The target is a universal stress protein from Gammaproteobacteria.

Target sequence: MTDYKKVLVAVDGSEESDKIITRALSMAADNHAQLDVVMVFEPLVGGYSFELNMADFEKVQKQHQEQVATQMRAKMAAVSPSVPTQQLHFLRGKPASEIKKLCEQLGTDLLVIGSHGHSPVRAVLGSTANAVLHGIECDVLTIRV

Starting minibinder sequence: SKLVYIKIYFDDDEPAEVIYILENGMIYKFKGKYYVNYIDEDGEQSVEEISEEEALRIIEEDQ

Predicted starting complex, target first:
Amino acid sequence: MTDYKKVLVAVDGSEESDKIITRALSMAADNHAQLDVVMVFEPLVGGYSFELNMADFEKVQKQHQEQVATQMRAKMAAVSPSVPTQQLHFLRGKPASEIKKLCEQLGTDLLVIGSHGHSPVRAVLGSTANAVLHGIECDVLTIRV
Amino acid sequence: SKLVYIKIYFDDDEPAEVIYILENGMIYKFKGKYYVNYIDEDGEQSVEEISEEEALRIIEEDQ
Repeated sequence: MTDYKKVLVAVDGSEESDKIITRALSMAADNHAQLDVVMVFEPLVGGYSFELNMADFEKVQKQHQEQVATQMRAKMAAVSPSVPTQQLHFLRGKPASEIKKLCEQLGTDLLVIGSHGHSPVRAVLGSTANAVLHGIECDVLTIRV
Repeated sequence: SKLVYIKIYFDDDEPAEVIYILENGMIYKFKGKYYVNYIDEDGEQSVEEISEEEALRIIEEDQ
């Protein structure tokens, strides 16, 4: 197993995020690695309730994203106080693009992501995970969720 | 369009080793077998097991 020193874990705030973060924390501790966490909020188009217009939809979306980020900061402070706030990244945009940019900026040598895909013979990693792999410059750990 | 040496781990399983990145896909080795993956503009994937000889031919033709 390669000796990784800079780990980035990407999560979406779903129920499965805890499993992925827990695995990344354990692996980073075992390797004495720096761990960064990233969440990318993809702006939704046309996804709104029948009572909201476009401007109100964006406001509600941003408020929800801020609430999720606040909850994640509190969770990280409770379960891993050694990960400082500046190593928690909350970005807006296309997930694969933002994750790859952050990997480059941080000098990441291992990216940890969740996957509903199950095997390289089927190569079903999900569209986001597969998009990340095309052009990534570091090793990747996929966690089955 | 370049030779790479990237490992992709699936939980605790043996890693897949990506050996070449194509414009619209990649070639990788997993459990002693070679595979080529292509991704179309709609994001749909195809994966085909290929021989080592075919993998080398694809790489040579792409370079």

All structures and binding outcomes here are computational estimates, and none has been measured.

The first variant carries Glu23→Thr, in a binder loop where the glutamate only grazes the target's His134. Its predicted classification is affinity-neutral. Threonine stays just as peripheral, which probably explains the result. A few contacts appear elsewhere, including binder Phe10 against target His118, but the starting design remains the baseline.

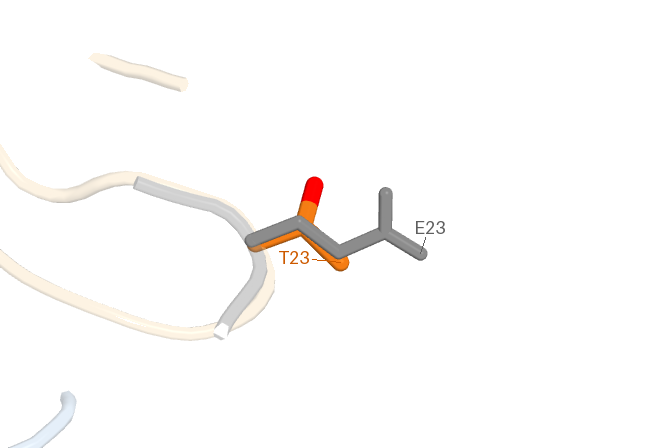
Glu23→Thr, with the old side chain in gray and the new one in orange; target residues, blue in close-ups, are too distant to appear here. Throughout, dashed lines are the polar contacts of just the one model drawn; the text follows the consensus of the predictions, so the two can differ.

Glu23→His replaces the same glutamate on the fringe of target His134. The prediction flags it as probably indistinguishable from the baseline. Histidine also makes only glancing contact. With acidic, small polar and aromatic side chains all faring alike, this position seems to contribute little.

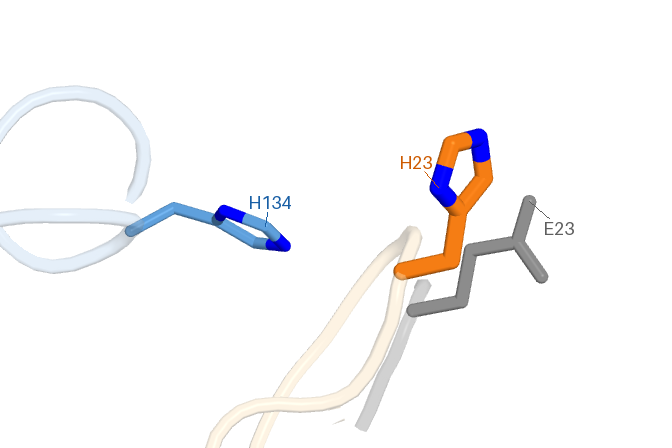
Glu23→His beside target His134.

Lys7→Ile alters the binder's first strand. The lysine hydrogen-bonds to target Thr2 and rests against Asp139, while its backbone bonds to target Asp139 and Val140. The predicted effect on binding is detrimental. The variant cannot be placed reliably on the target, so there are no new contacts to interpret. A purely hydrophobic side chain may be a poor match for these polar neighbors, and the lysine stays.

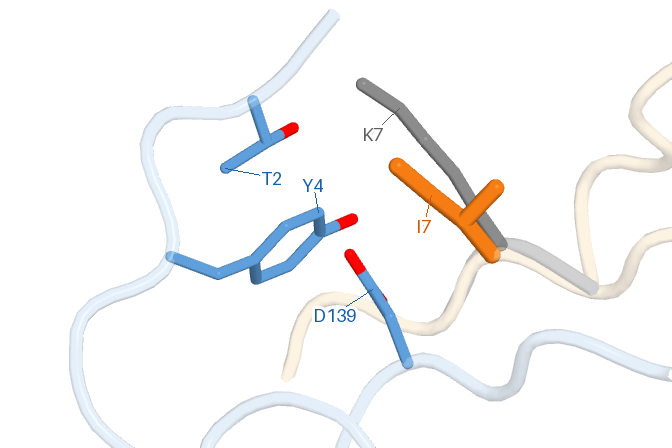
Lys7→Ile overlaid on the baseline pose, with target Thr2, Tyr4 and Asp139.

Lys7→Thr puts a short polar residue in place of the lysine that reaches target Thr2 and Asp139. Under this swap, modelled affinity holds steady. The side-chain contacts disappear, but the backbone bonds to target Asp139 and Val140 survive, and binder Asp12 trades its salt bridge with target Arg23 for one with Arg144. Backbone pairing here appears to matter more than the lysine's charge. The baseline is unchanged.

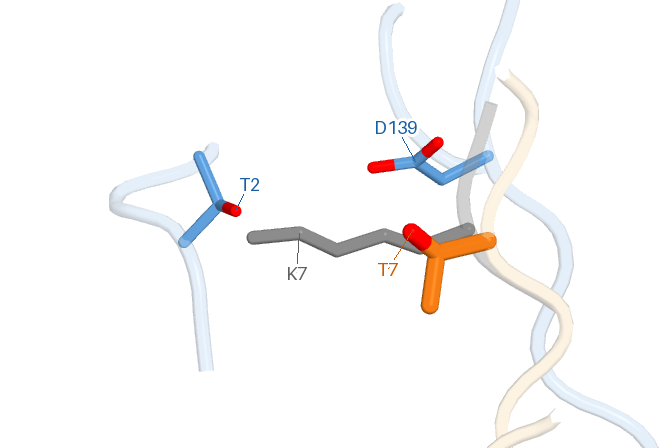
Lys7→Thr with target Thr2 and Asp139.

Tyr5→Lys + Tyr28→Phe changes two binder positions together. Tyr5, in a loop, brushes target Asp139, while Tyr28, on the third strand, lies against target Pro120 and hydrogen-bonds to its backbone. In our computational screen, the pair is predicted to strengthen binding, and it becomes the baseline. Lys5 still only brushes Asp139, and Phe28, lacking the hydroxyl, gives up Pro120 for a faint contact with target Val121. Binder Phe10 gains contacts with target His118 and Ser119. A positive charge near Asp139 or a resettling of the target loop might help, but neither swap can be credited alone.

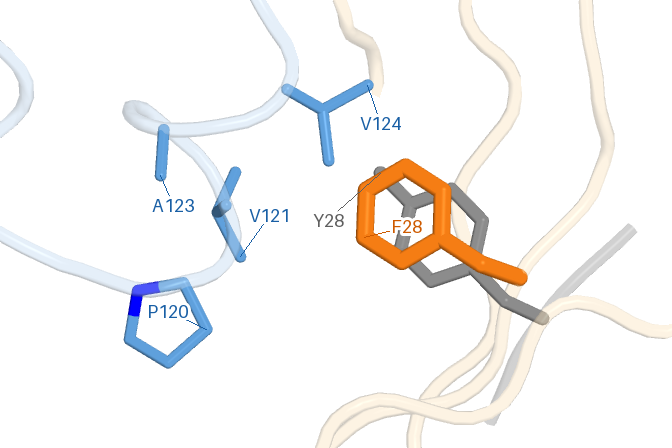
Tyr28→Phe with target Pro120, Val121, Ala123 and Val124.

Met26→Ile also falls on the binder's third strand, where methionine leans on target Leu133. The computed classification is affinity-enhancing, and the swap is carried forward. Isoleucine keeps Leu133 and adds target Asn130 and His134. Binder Ile8 and Asn37 now meet target Leu125, and binder Ile39 meets Ser127, although binder Phe10 leaves target residues 118 to 120. Isoleucine is less flexible than methionine and well suited to strands, so it plausibly offers the target helix a firmer hydrophobic surface.

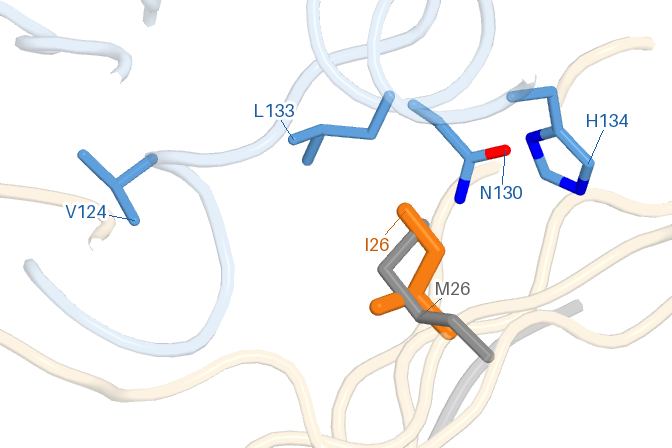
Met26→Ile with target Val124, Asn130, Leu133 and His134.

Ile26→Gln replaces that isoleucine, seated against target Asn130, Leu133 and His134, with an amide side chain. It is flagged in the prediction as probably far looser than the baseline. Glutamine contacts target Leu125 instead, and binder Ile6 and Phe10 lose their respective contacts with target Ile136 and Leu125. Methionine and isoleucine both reach Leu133, which suggests that this spot needs a nonpolar group. Ile26 is retained.

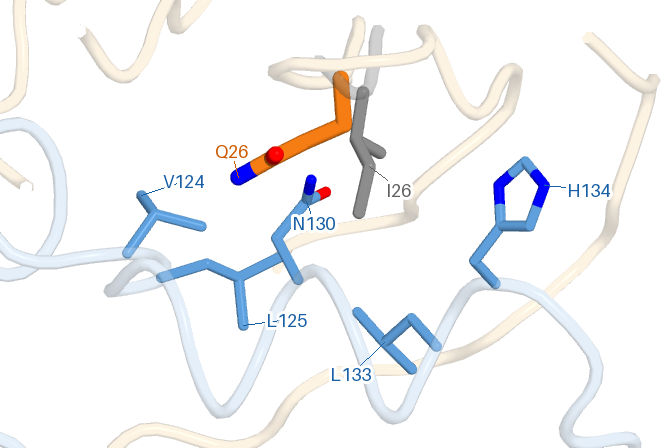
Ile26→Gln with target Val124, Leu125, Asn130, Leu133 and His134.

Asn24→Met changes a binder loop residue that scarcely reaches target His134. The modelled effect on binding is neutral. Methionine engages His134 no better, probably because this loop lies at the rim of the interface. A salt bridge appears between binder Asp11 and target Arg122 without a clear benefit, and the baseline stands.

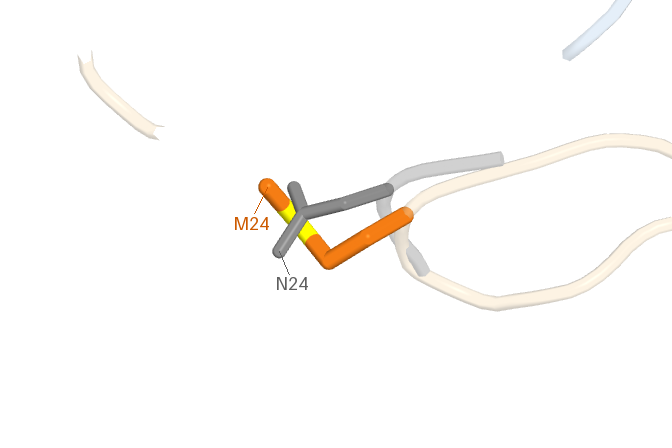
Asn24→Met, with no target residue near enough to be drawn.

Ile39→Glu introduces a charge on the binder's fourth strand, where isoleucine sits against target Ser127. Under this swap, predicted affinity goes up, and Glu39 joins the baseline. The glutamate hydrogen-bonds to target Asn130. Binder Asn37 shifts its own bond from Asn130 to the backbone of target Leu125, while binder Gln45 bonds to Asn130 and settles against Leu125. The likely lesson is that the serine and asparagine on this target helix favor a partner that can join a hydrogen-bond network, which an isoleucine side chain cannot do.

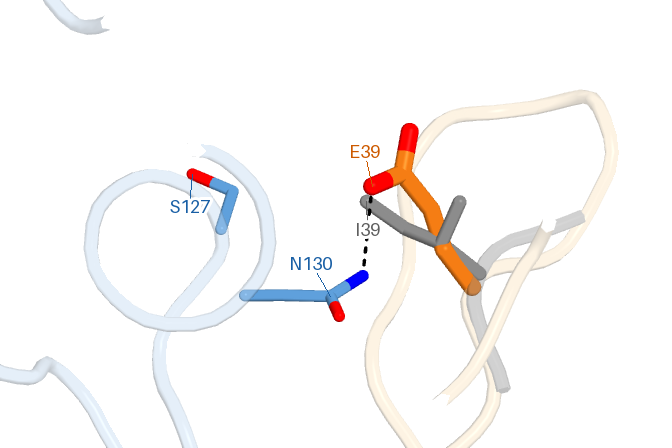
Ile39→Glu with target Ser127 and Asn130.

Lys7→Met keeps a long, flexible side chain but removes the charge from the binder residue touching target Thr2 and Asp139. Our screen predicts much weaker binding, and the swap is dropped. No dependable bound arrangement emerges. Because uncharged threonine is tolerated on the starting design, added hydrophobicity is a likelier cause than lost charge alone.

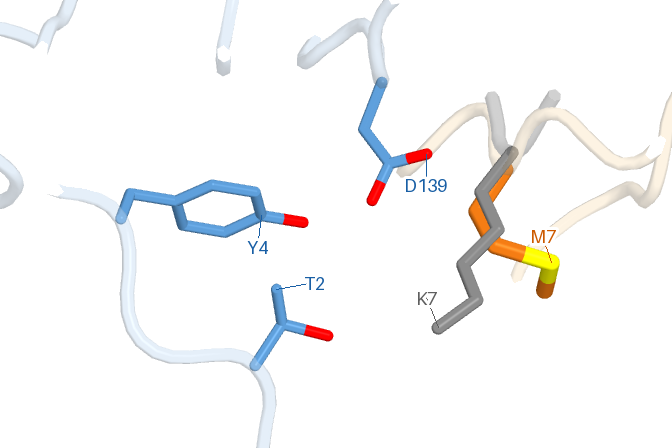
Lys7→Met with target Thr2, Tyr4 and Asp139.

Asp13→Trp places a large aromatic ring in a binder loop, where aspartate forms a salt bridge with target Arg122. The variant's predicted classification is strongly affinity-reducing. Tryptophan lies against target Tyr4, Met27, Leu110 and Leu141, but the salt bridge is gone and binder Gln45 no longer rests on target Leu125. The new hydrophobic contacts apparently fail to repay the lost charge pairing or the cost of fitting the ring. Touching more residues does not guarantee a better interface, and Asp13 stays.

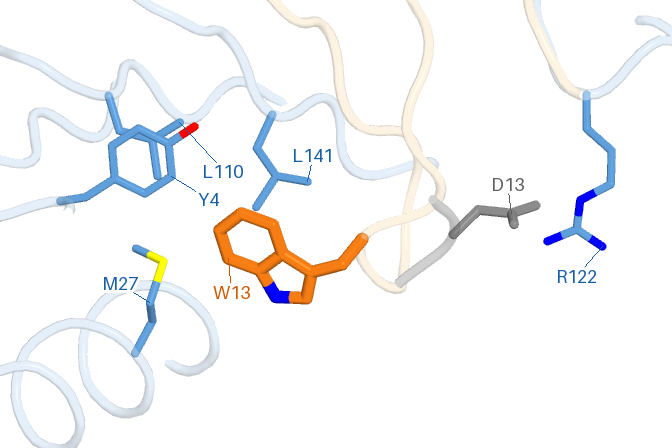
Asp13→Trp with target Tyr4, Met27, Leu110, Arg122 and Leu141.

Phe10→Leu trims a residue on the binder's first strand whose ring covers target Ala123 and Leu125. The calculation flags it as probably much looser than the baseline. Leucine merely skims target Arg122, Leu125 and Thr142. Binder Asp13 also loses its salt bridge, Phe30 its contact with target Ala123, and Gln45 its bond to target Asn130. The broad ring may hold the target loop where other binder residues can engage it, and Phe10 is kept.

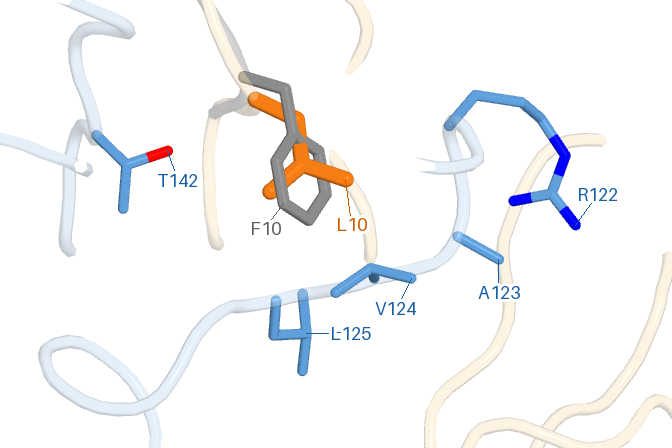
Phe10→Leu with target Arg122, Ala123, Val124, Leu125 and Thr142.

Lys7→Phe brings an aromatic ring to the site where the binder's lysine meets target Thr2 and Asp139. Its computed effect on binding is severely detrimental, leaving the baseline as it is. The modelled complex is too uncertain to show why, though a bulky nonpolar group could disturb the backbone pairing beside these polar residues.

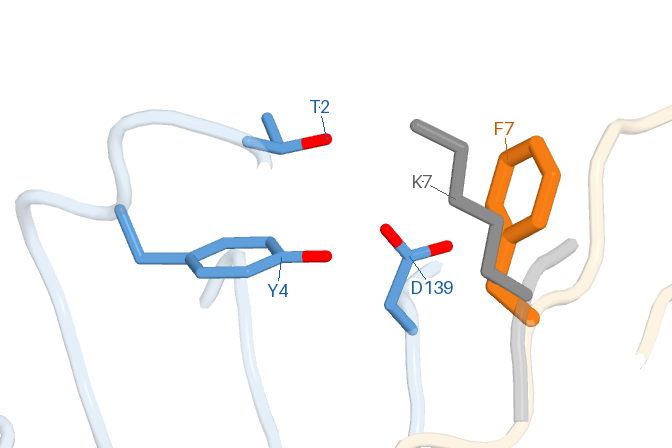
Lys7→Phe overlaid on the baseline pose, with target Thr2, Tyr4 and Asp139.

Lys7→Ile is now made on the current baseline, whose lysine still contacts target Thr2, Asp139 and Val140. Under the swap, expected affinity goes down sharply. This time the contacts can be read: isoleucine keeps the backbone bonds and touches Asp139, but loses the bond to Thr2. Farther along, binder Ile8 and Phe10 let go of target Leu125, and Phe10 moves from target Ala123 to Pro120. Threonine also lacks the Thr2 bond, so this wider rearrangement may be the greater cost. The swap is not kept.

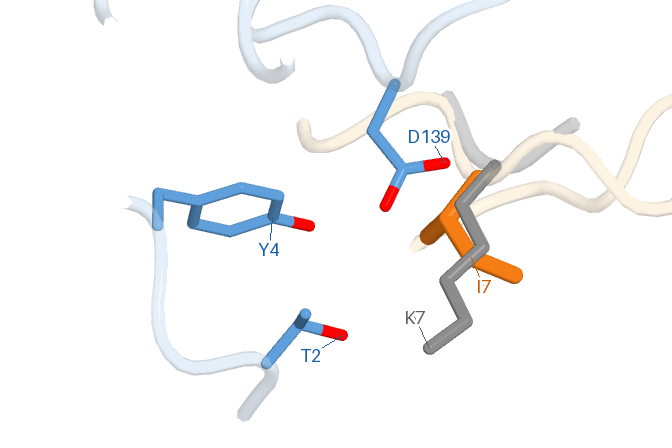
Lys7→Ile with target Thr2, Tyr4 and Asp139.

Tyr35→Leu changes a residue on the binder's fourth strand that lightly touches target Val121. The screen predicts essentially unchanged binding. Leucine makes a similarly faint contact with target Ala123, suggesting a marginal position. Binder Asp13 loses its salt bridge to target Arg122 and Gln45 its bond to target Asn130, so neither link seems indispensable, and their loss alone is unlikely to explain the earlier large drops. The baseline keeps Tyr35.

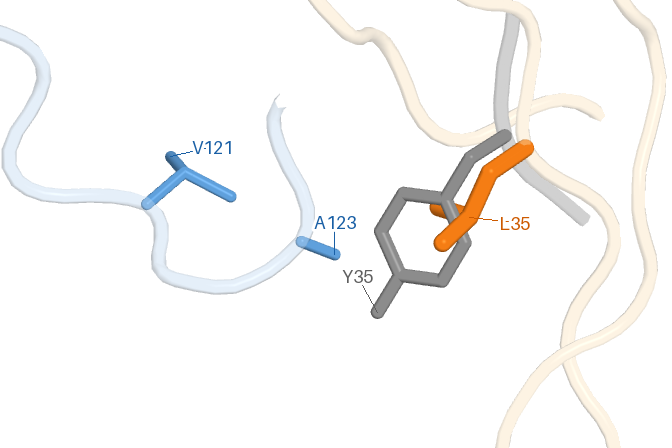
Tyr35→Leu with target Val121 and Ala123.

Lys7→Tyr substitutes a hydroxyl-bearing ring for the lysine next to target Thr2 and Asp139. It is classed computationally as strongly affinity-reducing and is set aside. Its placement on the target is unresolved. As with phenylalanine, the large, mostly hydrophobic ring is a plausible cause, and a polar tip does not appear to compensate.

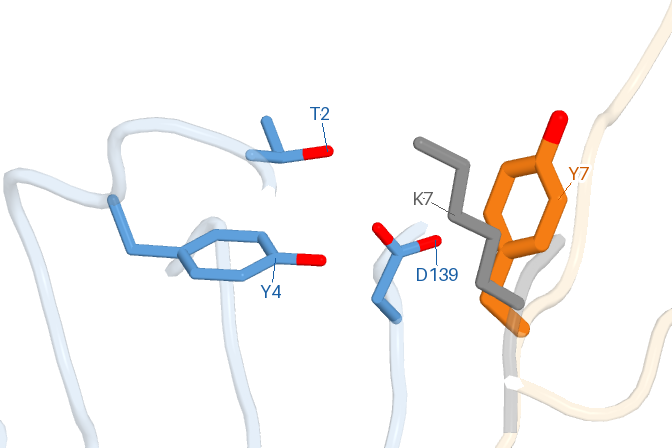
Lys7→Tyr overlaid on the baseline pose, with target Thr2, Tyr4 and Asp139.

Phe10→Val puts a small branched side chain where the binder's ring rests on target Ala123 and Leu125. The prediction marks it as probably far looser than the baseline. Valine touches target Ala123, Val124 and Arg144, but not Leu125. Binder Ile8 also loses Leu125 while gaining target Val124 and Val140, and binder Ile26 loses target His134. Together with the leucine variant, this implies that position 10 needs the ring's size or shape as well as its hydrophobicity. Phe10 remains.

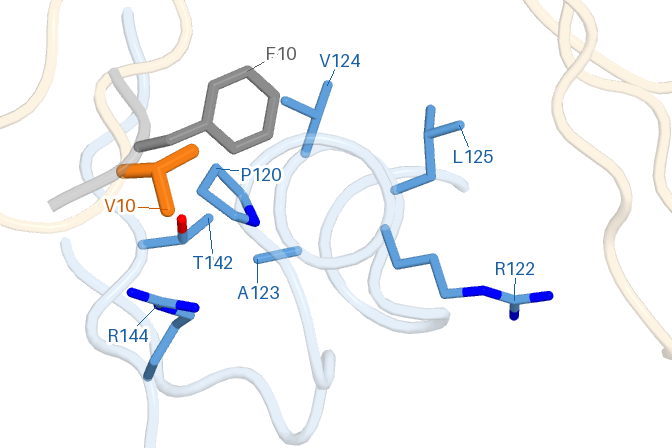
Phe10→Val with target Pro120, Arg122, Ala123, Val124, Leu125, Thr142 and Arg144.

The best design overall carries Tyr5→Lys + Met26→Ile + Tyr28→Phe + Ile39→Glu. It is predicted to bind far better than the start, and its interface is modelled with confidence.

Final sequence: SKLVKIKIYFDDDEPAEVIYILENGIIFKFKGKYYVNYEDEDGEQSVEEISEEEALRIIEEDQ

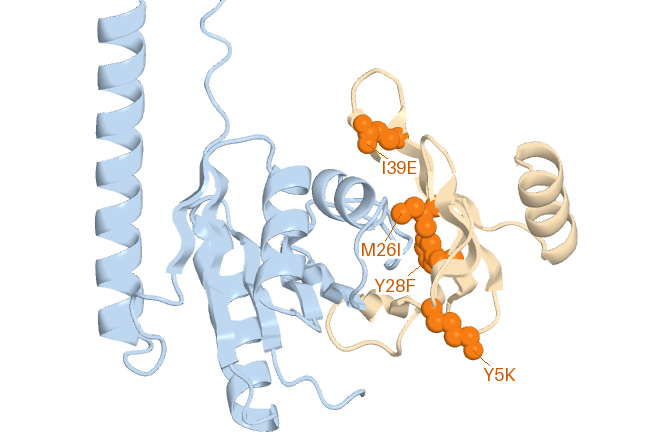
The final complex, with the target in pale blue, the binder in pale orange and the side chains that differ from the start as orange spheres.

For this target, the predictions favor a binder that pairs backbone to backbone with target Val140 and Thr142, here through binder Lys7, Tyr9 and Asp11. Along that stretch, binder Ile6 meets target Ile136, Ile8 meets target Leu125 and Leu133, and Tyr9 meets target Tyr4 and Leu141. Binder position 7 suits lysine and tolerates small, polar threonine, whereas isoleucine, methionine, phenylalanine and tyrosine are disfavored.

They also favor hydrophobic cover for the target loop around Ala123 and Leu125 and for nearby Leu133. This means phenylalanine at binder position 10, accompanied by Phe28 and Phe30, and isoleucine at position 26. Smaller aliphatic residues at 10 and glutamine at 26 are best avoided.

Where the target turns polar, the predictions favor polar partners: binder Glu39 at target Asn130, and binder Asp12 and Asp13 opposite target Arg23 and Arg122, with tryptophan at 13 strongly disfavored. Binder positions 23, 24 and 35 lie at the edge of the interface, and the swaps tried there make little predicted difference.